The target was UPF0235 protein A3G31_00635, from bacteria.

Target sequence: MQKTLLKIKVTPRSSKNEVKELSDGVLRIRLTSPPTEGKANEHLVKFLAEIFNIKKSDIRIVSGFKSREKLVEISAKSIQIPTIKKV

Starting antibody Fv, with each chain numbered sequentially: VH: QVQLQQSGAELAKPGASVNLSCKASGYTFTNYPMHWVKQRPGQGLEWIGYILAFFGLMSYNQQFKDKATLTADKSSSTAYMQLSRLTYEDSSVYYCARTRKPFYESNPGIGVWGTGTTVTVSS VL: DVLMTQIPLSLPVSLGDQASISCRSSQNLVNFAGINLLEWYLQKPGQSPKLLIYKASNRASGVPDRFSGSGSGTDFTLKISRVEAEDLGVYYCFQSLKLPYTFGSGTKLEIK

Predicted structure:
Amino acid sequence: MQKTLLKIKVTPRSSKNEVKELSDGVLRIRLTSPPTEGKANEHLVKFLAEIFNIKKSDIRIVSGFKSREKLVEISAKSIQIPTIKKV
Amino acid sequence: QVQLQQSGAELAKPGASVNLSCKASGYTFTNYPMHWVKQRPGQGLEWIGYILAFFGLMSYNQQFKDKATLTADKSSSTAYMQLSRLTYEDSSVYYCARTRKPFYESNPGIGVWGTGTTVTVSS
Amino acid sequence: DVLMTQIPLSLPVSLGDQASISCRSSQNLVNFAGINLLEWYLQKPGQSPKLLIYKASNRASGVPDRFSGSGSGTDFTLKISRVEAEDLGVYYCFQSLKLPYTFGSGTKLEIK
Repeated sequence: MQKTLLKIKVTPRSSKNEVKELSDGVLRIRLTSPPTEGKANEHLVKFLAEIFNIKKSDIRIVSGFKSREKLVEISAKSIQIPTIKKV
Repeated sequence: QVQLQQSGAELAKPGASVNLSCKASGYTFTNYPMHWVKQRPGQGLEWIGYILAFFGLMSYNQQFKDKATLTADKSSSTAYMQLSRLTYEDSSVYYCARTRKPFYESNPGIGVWGTGTTVTVSS
Repeated sequence: DVLMTQIPLSLPVSLGDQASISCRSSQNLVNFAGINLLEWYLQKPGQSPKLLIYKASNRASGVPDRFSGSGSGTDFTLKISRVEAEDLGVYYCFQSLKLPYTFGSGTKLEIK
């Protein structure tokens, strides 16, 4: 099982969930969730599971629990295999 | 072996549109941003934007936002750039260029350049 | 936008000379991990650009060790220890930290 680290910056209280921008390996993601730490993190994991078509258990926030800037680990091959695309 | 093969020269009149293609091979097309760069005759390089096919994500230099439209066809591993409302200032060589690393790695920088497509806008 | 200023714009040399090209950015190019997001490209006459240096100082694969990059933050230098005929062309610096990404104006390395 391969692990991939994603650098993510979250913007809560957006009109929709989306990947907005990529710069310097940082994915800027907009979420509809309230800004509260637990809700934003829960929504992020759900959104990533949907767009990579993987289980939530394959996704782990490894740092930035209280920050808009997060490091997220994906324990799957979905990023290396172009079989699943949701945009 | 990573290759970016660009379409052939275009001759167009002012006001027309052209579509440029960039066919990628030798890597996982959707995982690497594809950049587009303009070079006027005898002049420097200008960054137009990128497309990341994985997410259907585009980013444009504001100078080109109303000029260039970036698309990609995942099934053929081909990136496209449409240039609209051509003027004489659009006469240039246009490059597609892939990043060094996939989108999920830091420090992507441009690593591999296509062959270039010359667009000539003439009456 | 990040302005990238290259000096000189034209650099006439004799074969075997050392050459030095300066690139200055209007903003700090160090990312969150302490890495300078500055690249150098060479465009030989009639060819596409090719990557020479990434992360300010790392030579790309196949680039001879006579090429070296240095600098940090806003001031960067590309040096060629002994210029060869195959080194002639236009050199560009490029920043990939902040959108829109920007190139320097270019430095033409040419024979005196």

All structures and changes in binding described here were predicted, not measured.

## Variant 1: Three loops

For heavy-chain L52T/G56S/P108G with light-chain N31K, the predicted outcome against the starting reference was a large loss. Light-chain Asn31 had hydrogen-bonded to target Asp24, while the three heavy-chain residues only grazed the target. Lysine might have paired with that aspartate, but the variant could not be placed reliably, and no single change could be blamed.

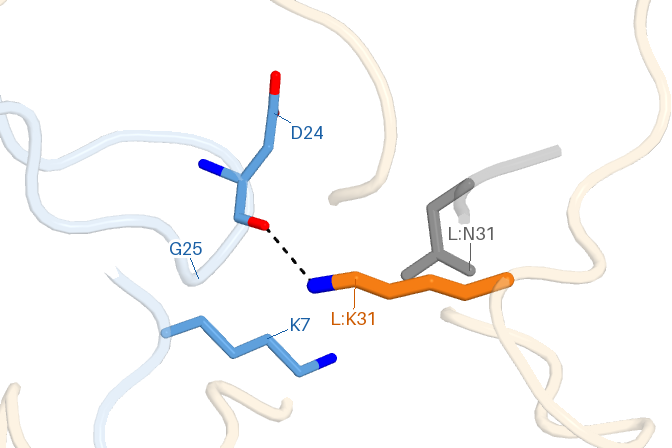
Light-chain N31K near target Lys7, Asp24 and Gly25, with the old side chain gray, the new one orange and the target blue. Dashes in these pictures mark polar contacts in a single prediction; only those that persist from model to model count as bonds in the text.

## Variant 2: A hydroxyl and two charges

With heavy-chain M58P/Y104F/E105G and light-chain A33E, affinity was expected to fall sharply. Of these positions, only heavy-chain Tyr104 in CDR-H3 had made substantial contact, lying against target Thr4 and Ile79. Phenylalanine kept its ring, but the new proline and glycine may have altered the loop backbones. No dependable binding mode emerged to settle the question.

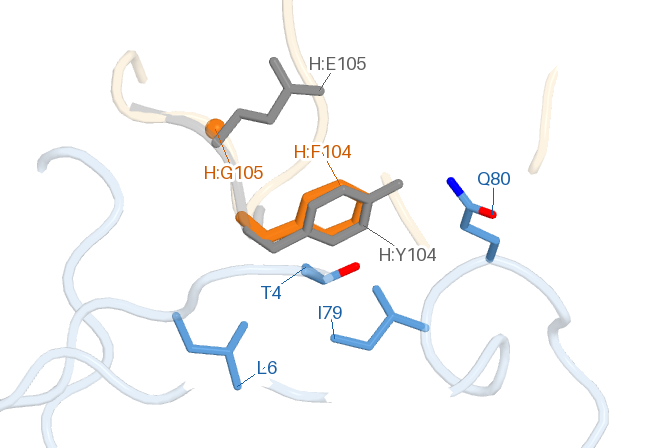
Heavy-chain Y104F/E105G, laid onto the earlier design's pose, near target Thr4, Leu6 and Ile79.

## Variant 3: Four aromatics

Following heavy-chain Y50Q/F55Y/F103W and light-chain Y101A, the modelled complex showed severely impaired binding. Heavy-chain Tyr50 had hydrogen-bonded to the backbone of target Leu22, and heavy-chain Phe55 and Phe103 both rested on target Leu27. Shortening the tyrosine while enlarging both phenylalanines may have spoiled that fit, though the new arrangement was too uncertain to tell.

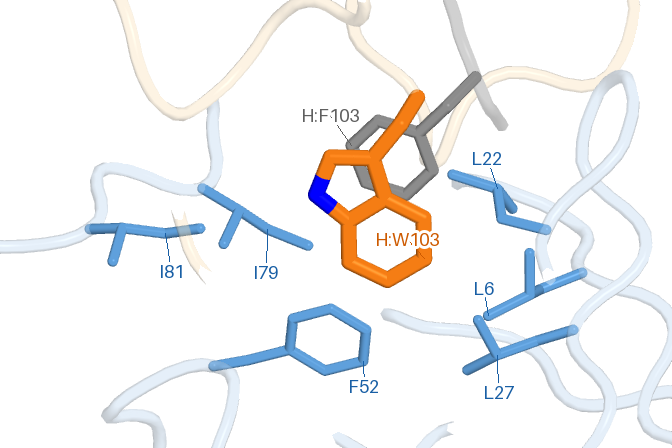
Heavy-chain F103W among target Leu6, Leu22, Leu27 and Phe52.

## Variant 4: Proline out, proline in

The computed outcome for heavy-chain F55P/P108K was a large loss. Phe55, in CDR-H2, had covered a hydrophobic patch formed by target Val19, Leu27 and Phe52, whereas heavy-chain Pro108 only brushed target Asp24. Proline offers less reach and restricts the backbone, making F55P a plausible cause, but the pair yielded no trustworthy complex to inspect.

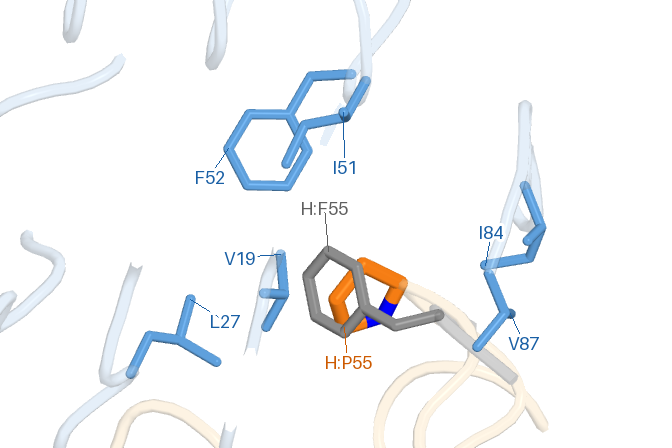
Heavy-chain F55P near target Val19, Leu27, Ile51 and Phe52.

## Variant 5: Leucine at heavy-chain 55

When the binder carried heavy-chain F55L, its predicted affinity rose, and this variant became the reference. Leucine kept the contacts with target Val19, Leu27 and Phe52 and also reached Ile51. Elsewhere, heavy-chain Asn107 gained a backbone hydrogen bond to target Asp24. A compact, branched side chain may have settled more comfortably between the target's strands and helix than a flat ring did.

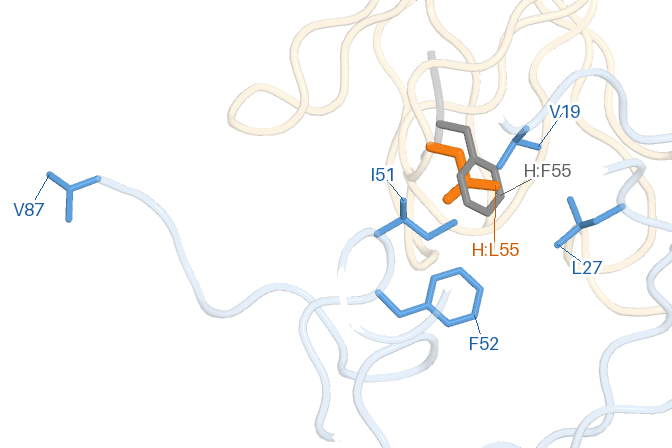
Heavy-chain F55L beside target Val19, Leu27, Ile51 and Phe52.

## Variant 6: Both CDR3 loops

After heavy-chain Y104E and light-chain L97W, predicted binding was greatly weakened. Glutamate put a charge where tyrosine had lain against target Thr4 and Ile79. Light-chain Leu97 had made a backbone hydrogen bond to target Ser23, which tryptophan could keep in principle, provided its bulk fitted. With the binder's position unresolved, either change could have been responsible.

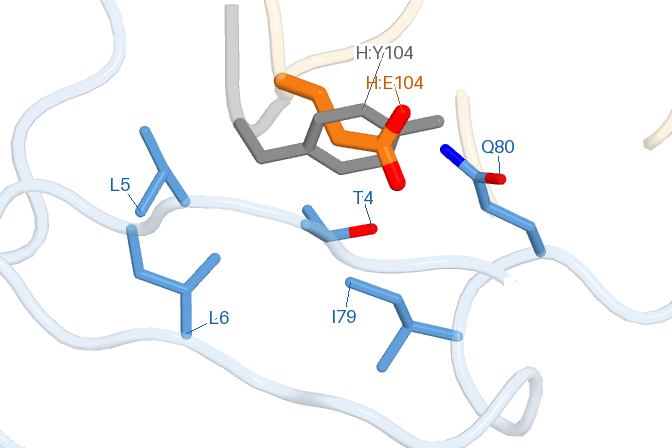
Heavy-chain Y104E, laid onto the earlier design's pose, near target Thr4, Leu6 and Ile79.

## Variant 7: CDR-H2 and CDR-H3

Relative to the reference, heavy-chain L55W/L57F/Y104Q/S106R was a large predicted loss. Leu55 had occupied the hydrophobic patch, Leu57 had lain along target Val19, Glu21 and Leu22, and Ser106 had sat against target Asp24. All three grew, while Tyr104 lost its ring. Crowding was a reasonable guess, but no convincing complex was found.

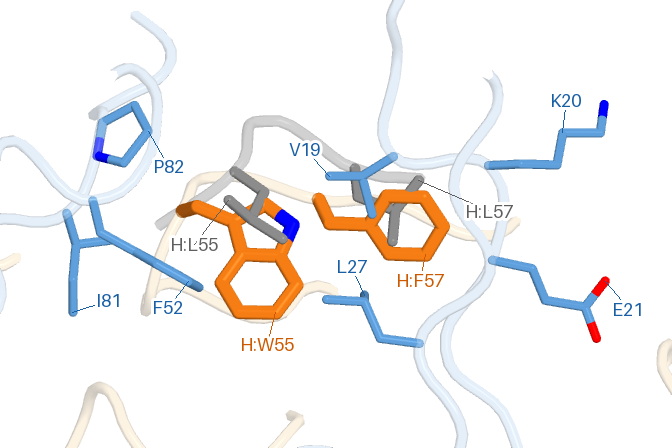
Heavy-chain L55W/L57F near target Val19, Glu21, Leu27 and Phe52.

## Variant 8: Leucines at heavy-chain 54 and 110

With heavy-chain F54L/I110L, affinity was predicted to rise, and both changes entered the reference. Leu54 kept phenylalanine's contact with target Phe52 but gave up Ile79, and position 110 stayed clear of the target. The new contacts came in CDR-H3, where Phe103 reached target Leu6 and Phe52, and Tyr104 formed a backbone hydrogen bond to target Lys7. The smaller residue at 54 may have let that loop seat better, although I110L could also have contributed.

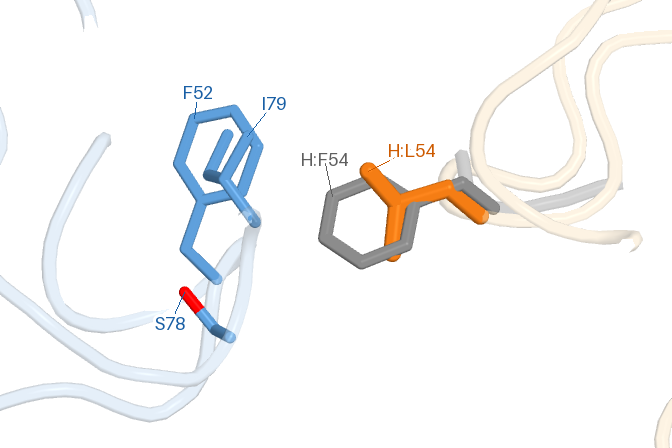
Heavy-chain F54L beside target Phe52, Ser78 and Ile79.

## Variant 9: Glutamine at heavy-chain 58

Following heavy-chain M58Q, the modelled complex showed essentially unchanged binding, so the reference kept methionine. Neither side chain engaged the target consistently, which probably explained why a more polar residue was tolerated here.

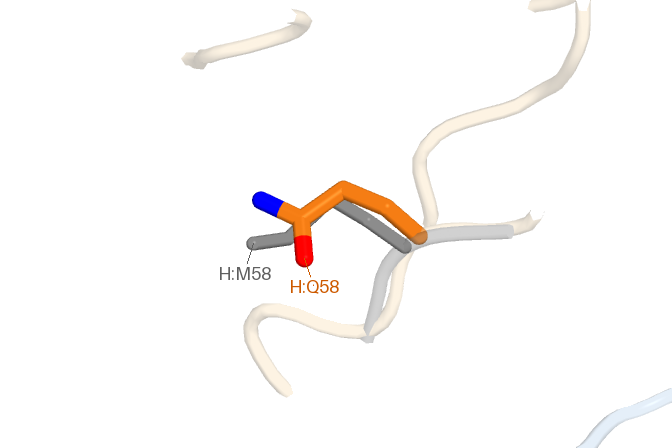
Heavy-chain M58Q, with no target residue close enough to be drawn.

## Variant 10: Heavy-chain 33 and 105

The predicted outcome for heavy-chain P33A/E105V was a loss. Alanine gave up proline's faint contact with target Leu22. Glu105 had skimmed target Asp24 and Gly25, and valine skimmed only Gly25. Such small differences hardly explained the result, so altered loop shape may have been involved.

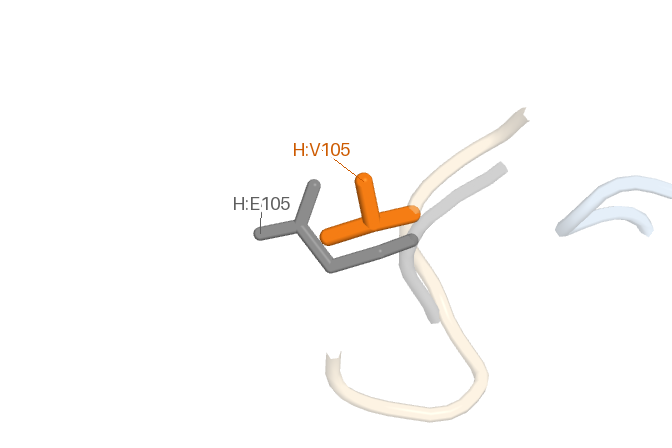
Heavy-chain E105V, with no target residue near enough to appear.

## Variant 11: Two changes on each chain

Carrying heavy-chain L55F/S106R and light-chain F32Y/L99H, the binder was expected to lose much of its affinity. Heavy-chain Arg106 lay against target Asp24 but brought its positive charge close to target Lys7. Light-chain Tyr32 kept target Val26 and lost Lys7, and light-chain His99 retained only a trace of leucine's contact with target Glu21 and Ser23. Heavy-chain Tyr104 also lost its bond to Lys7, and heavy-chain Tyr50 no longer pressed against target Leu22.

Heavy-chain Phe55 touched the same residues as leucine, including Ile51, so reaching that residue was not unique to leucine. The disturbance around Lys7 was a plausible contributor, though no change was isolated.

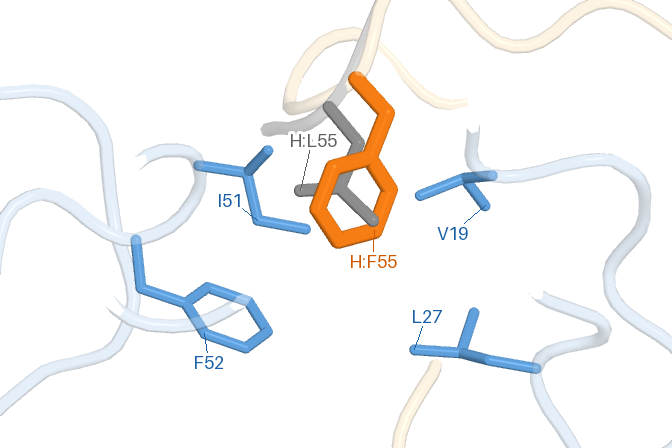
Heavy-chain L55F against target Val19, Leu27, Ile51 and Phe52.

## Variant 12: Glutamate at light-chain 33

After light-chain A33E, computed binding was about the same, and the reference stood. Neither alanine nor glutamate made lasting contact from this CDR-L1 position, so the added charge apparently had little to act on.

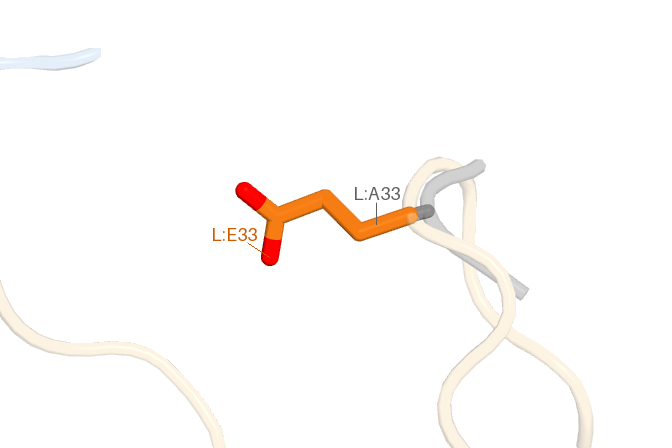
Light-chain A33E, with no target residue within drawing range.

## Variant 13: CDR-H1 and CDR-H3

Heavy-chain Y27D/N31G/F103L/S106V came out as a large predicted loss. Phe103 had nestled among target Leu6, Leu22, Leu27 and Phe52, while the other three residues made little or no contact. Leucine may have been too small to span that surface, but this remained an inference, since four changes came together and the binder found no reliable orientation.

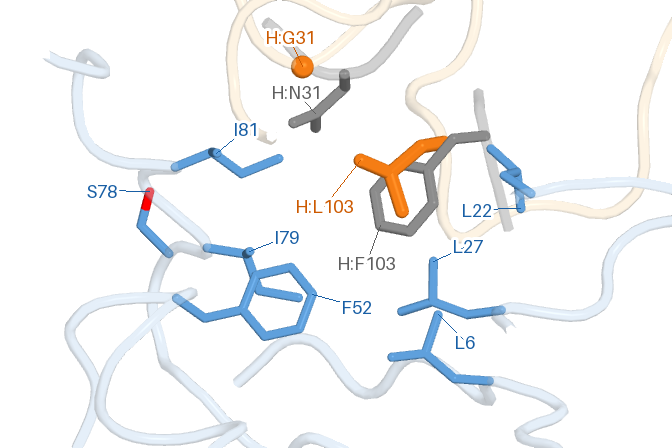
Heavy-chain F103L/N31G near target Leu6, Leu27, Phe52 and Ile79.

## Variant 14: Glycine at heavy-chain 101

With heavy-chain K101G alone, predicted affinity fell steeply. Neither lysine nor glycine held any contact with the target, yet heavy-chain Phe103 lost target Leu6, and Tyr104 lost its backbone bond to target Lys7. In this particular loop sequence, glycine seemed to shift how CDR-H3 presented its aromatic residues.

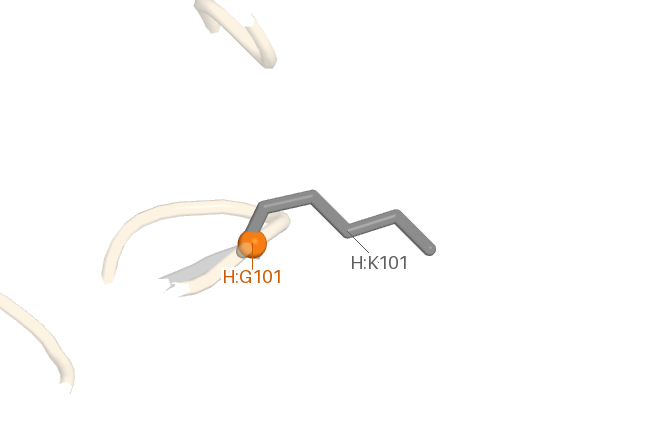
Heavy-chain K101G, with no target residue close enough to show.

## Variant 15: Three glycines and a glutamate

Following heavy-chain K101G/N107G/P108G and light-chain A33E, the modelled complex showed improved binding, and all four changes were kept. Heavy-chain Gly107 only grazed target Asp24, giving up asparagine's backbone bond, and positions 101 and 108 stayed off the target. Light-chain Glu33 came lightly against target Lys7.

Those contacts did not explain the gain. K101G alone had been strongly unfavorable and A33E alone neutral, so the effect depended on context. Perhaps the added glycines let CDR-H3 adopt a shape that accommodated Gly101. Heavy-chain Phe103 and Tyr104 kept their contacts with target Leu6 and Lys7, and Ser106 now hydrogen-bonded to Asp24.

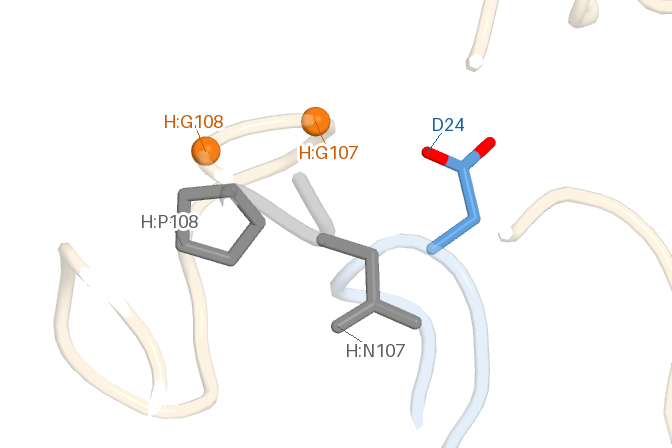
Heavy-chain N107G/P108G near target Asp24.

## The resulting design

Variant 15 was the best overall, with a confidently modelled interface and far better predicted binding than the start. It carried heavy-chain F54L/F55L/K101G/N107G/P108G/I110L and light-chain A33E.

Final sequence: VH: QVQLQQSGAELAKPGASVNLSCKASGYTFTNYPMHWVKQRPGQGLEWIGYILALLGLMSYNQQFKDKATLTADKSSSTAYMQLSRLTYEDSSVYYCARTRGPFYESGGGLGVWGTGTTVTVSS VL: DVLMTQIPLSLPVSLGDQASISCRSSQNLVNFEGINLLEWYLQKPGQSPKLLIYKASNRASGVPDRFSGSGSGTDFTLKISRVEAEDLGVYYCFQSLKLPYTFGSGTKLEIK

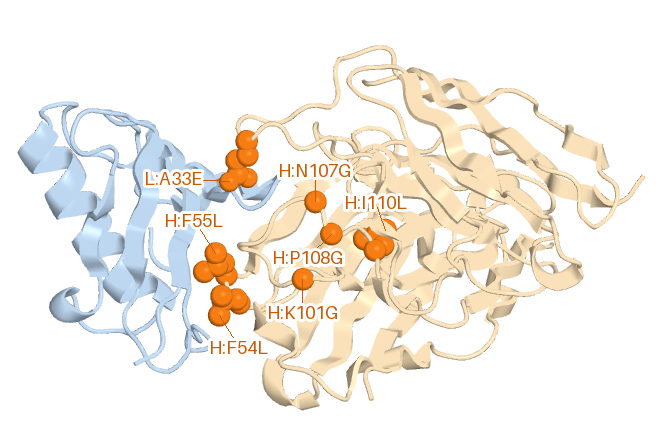
The whole final complex, with the target pale blue, the binder pale orange and side chains that differ from the start as orange spheres.

The predictions favored close hydrophobic coverage of the target's strands and neighboring helix. That meant leucine at heavy-chain 55 against target Val19, Leu27, Ile51 and Phe52, flanked by leucines at 54 and 57. In CDR-H3, they favored keeping Phe103 across target Leu6, Leu22, Leu27, Phe52 and Ile79, and Tyr104 against Thr4 and Leu6 with its backbone bond to Lys7.

Polar contacts called for neutral hydrogen-bonding groups: heavy-chain Ser106 and light-chain Asn31 at target Asp24, and heavy-chain Tyr50 at the backbone of target Leu22. Light-chain Phe32, Leu37 and Leu99 added nonpolar support along this edge.

On evidence mostly from combined changes, the predictions argued against bulkier residues or proline at heavy-chain 55, replacing the CDR-H3 aromatics, and placing arginine near target Lys7. They also argued against heavy-chain Gly101 on its own, and favored choosing the residues of CDR-H3 as a set, including those that never touched the target.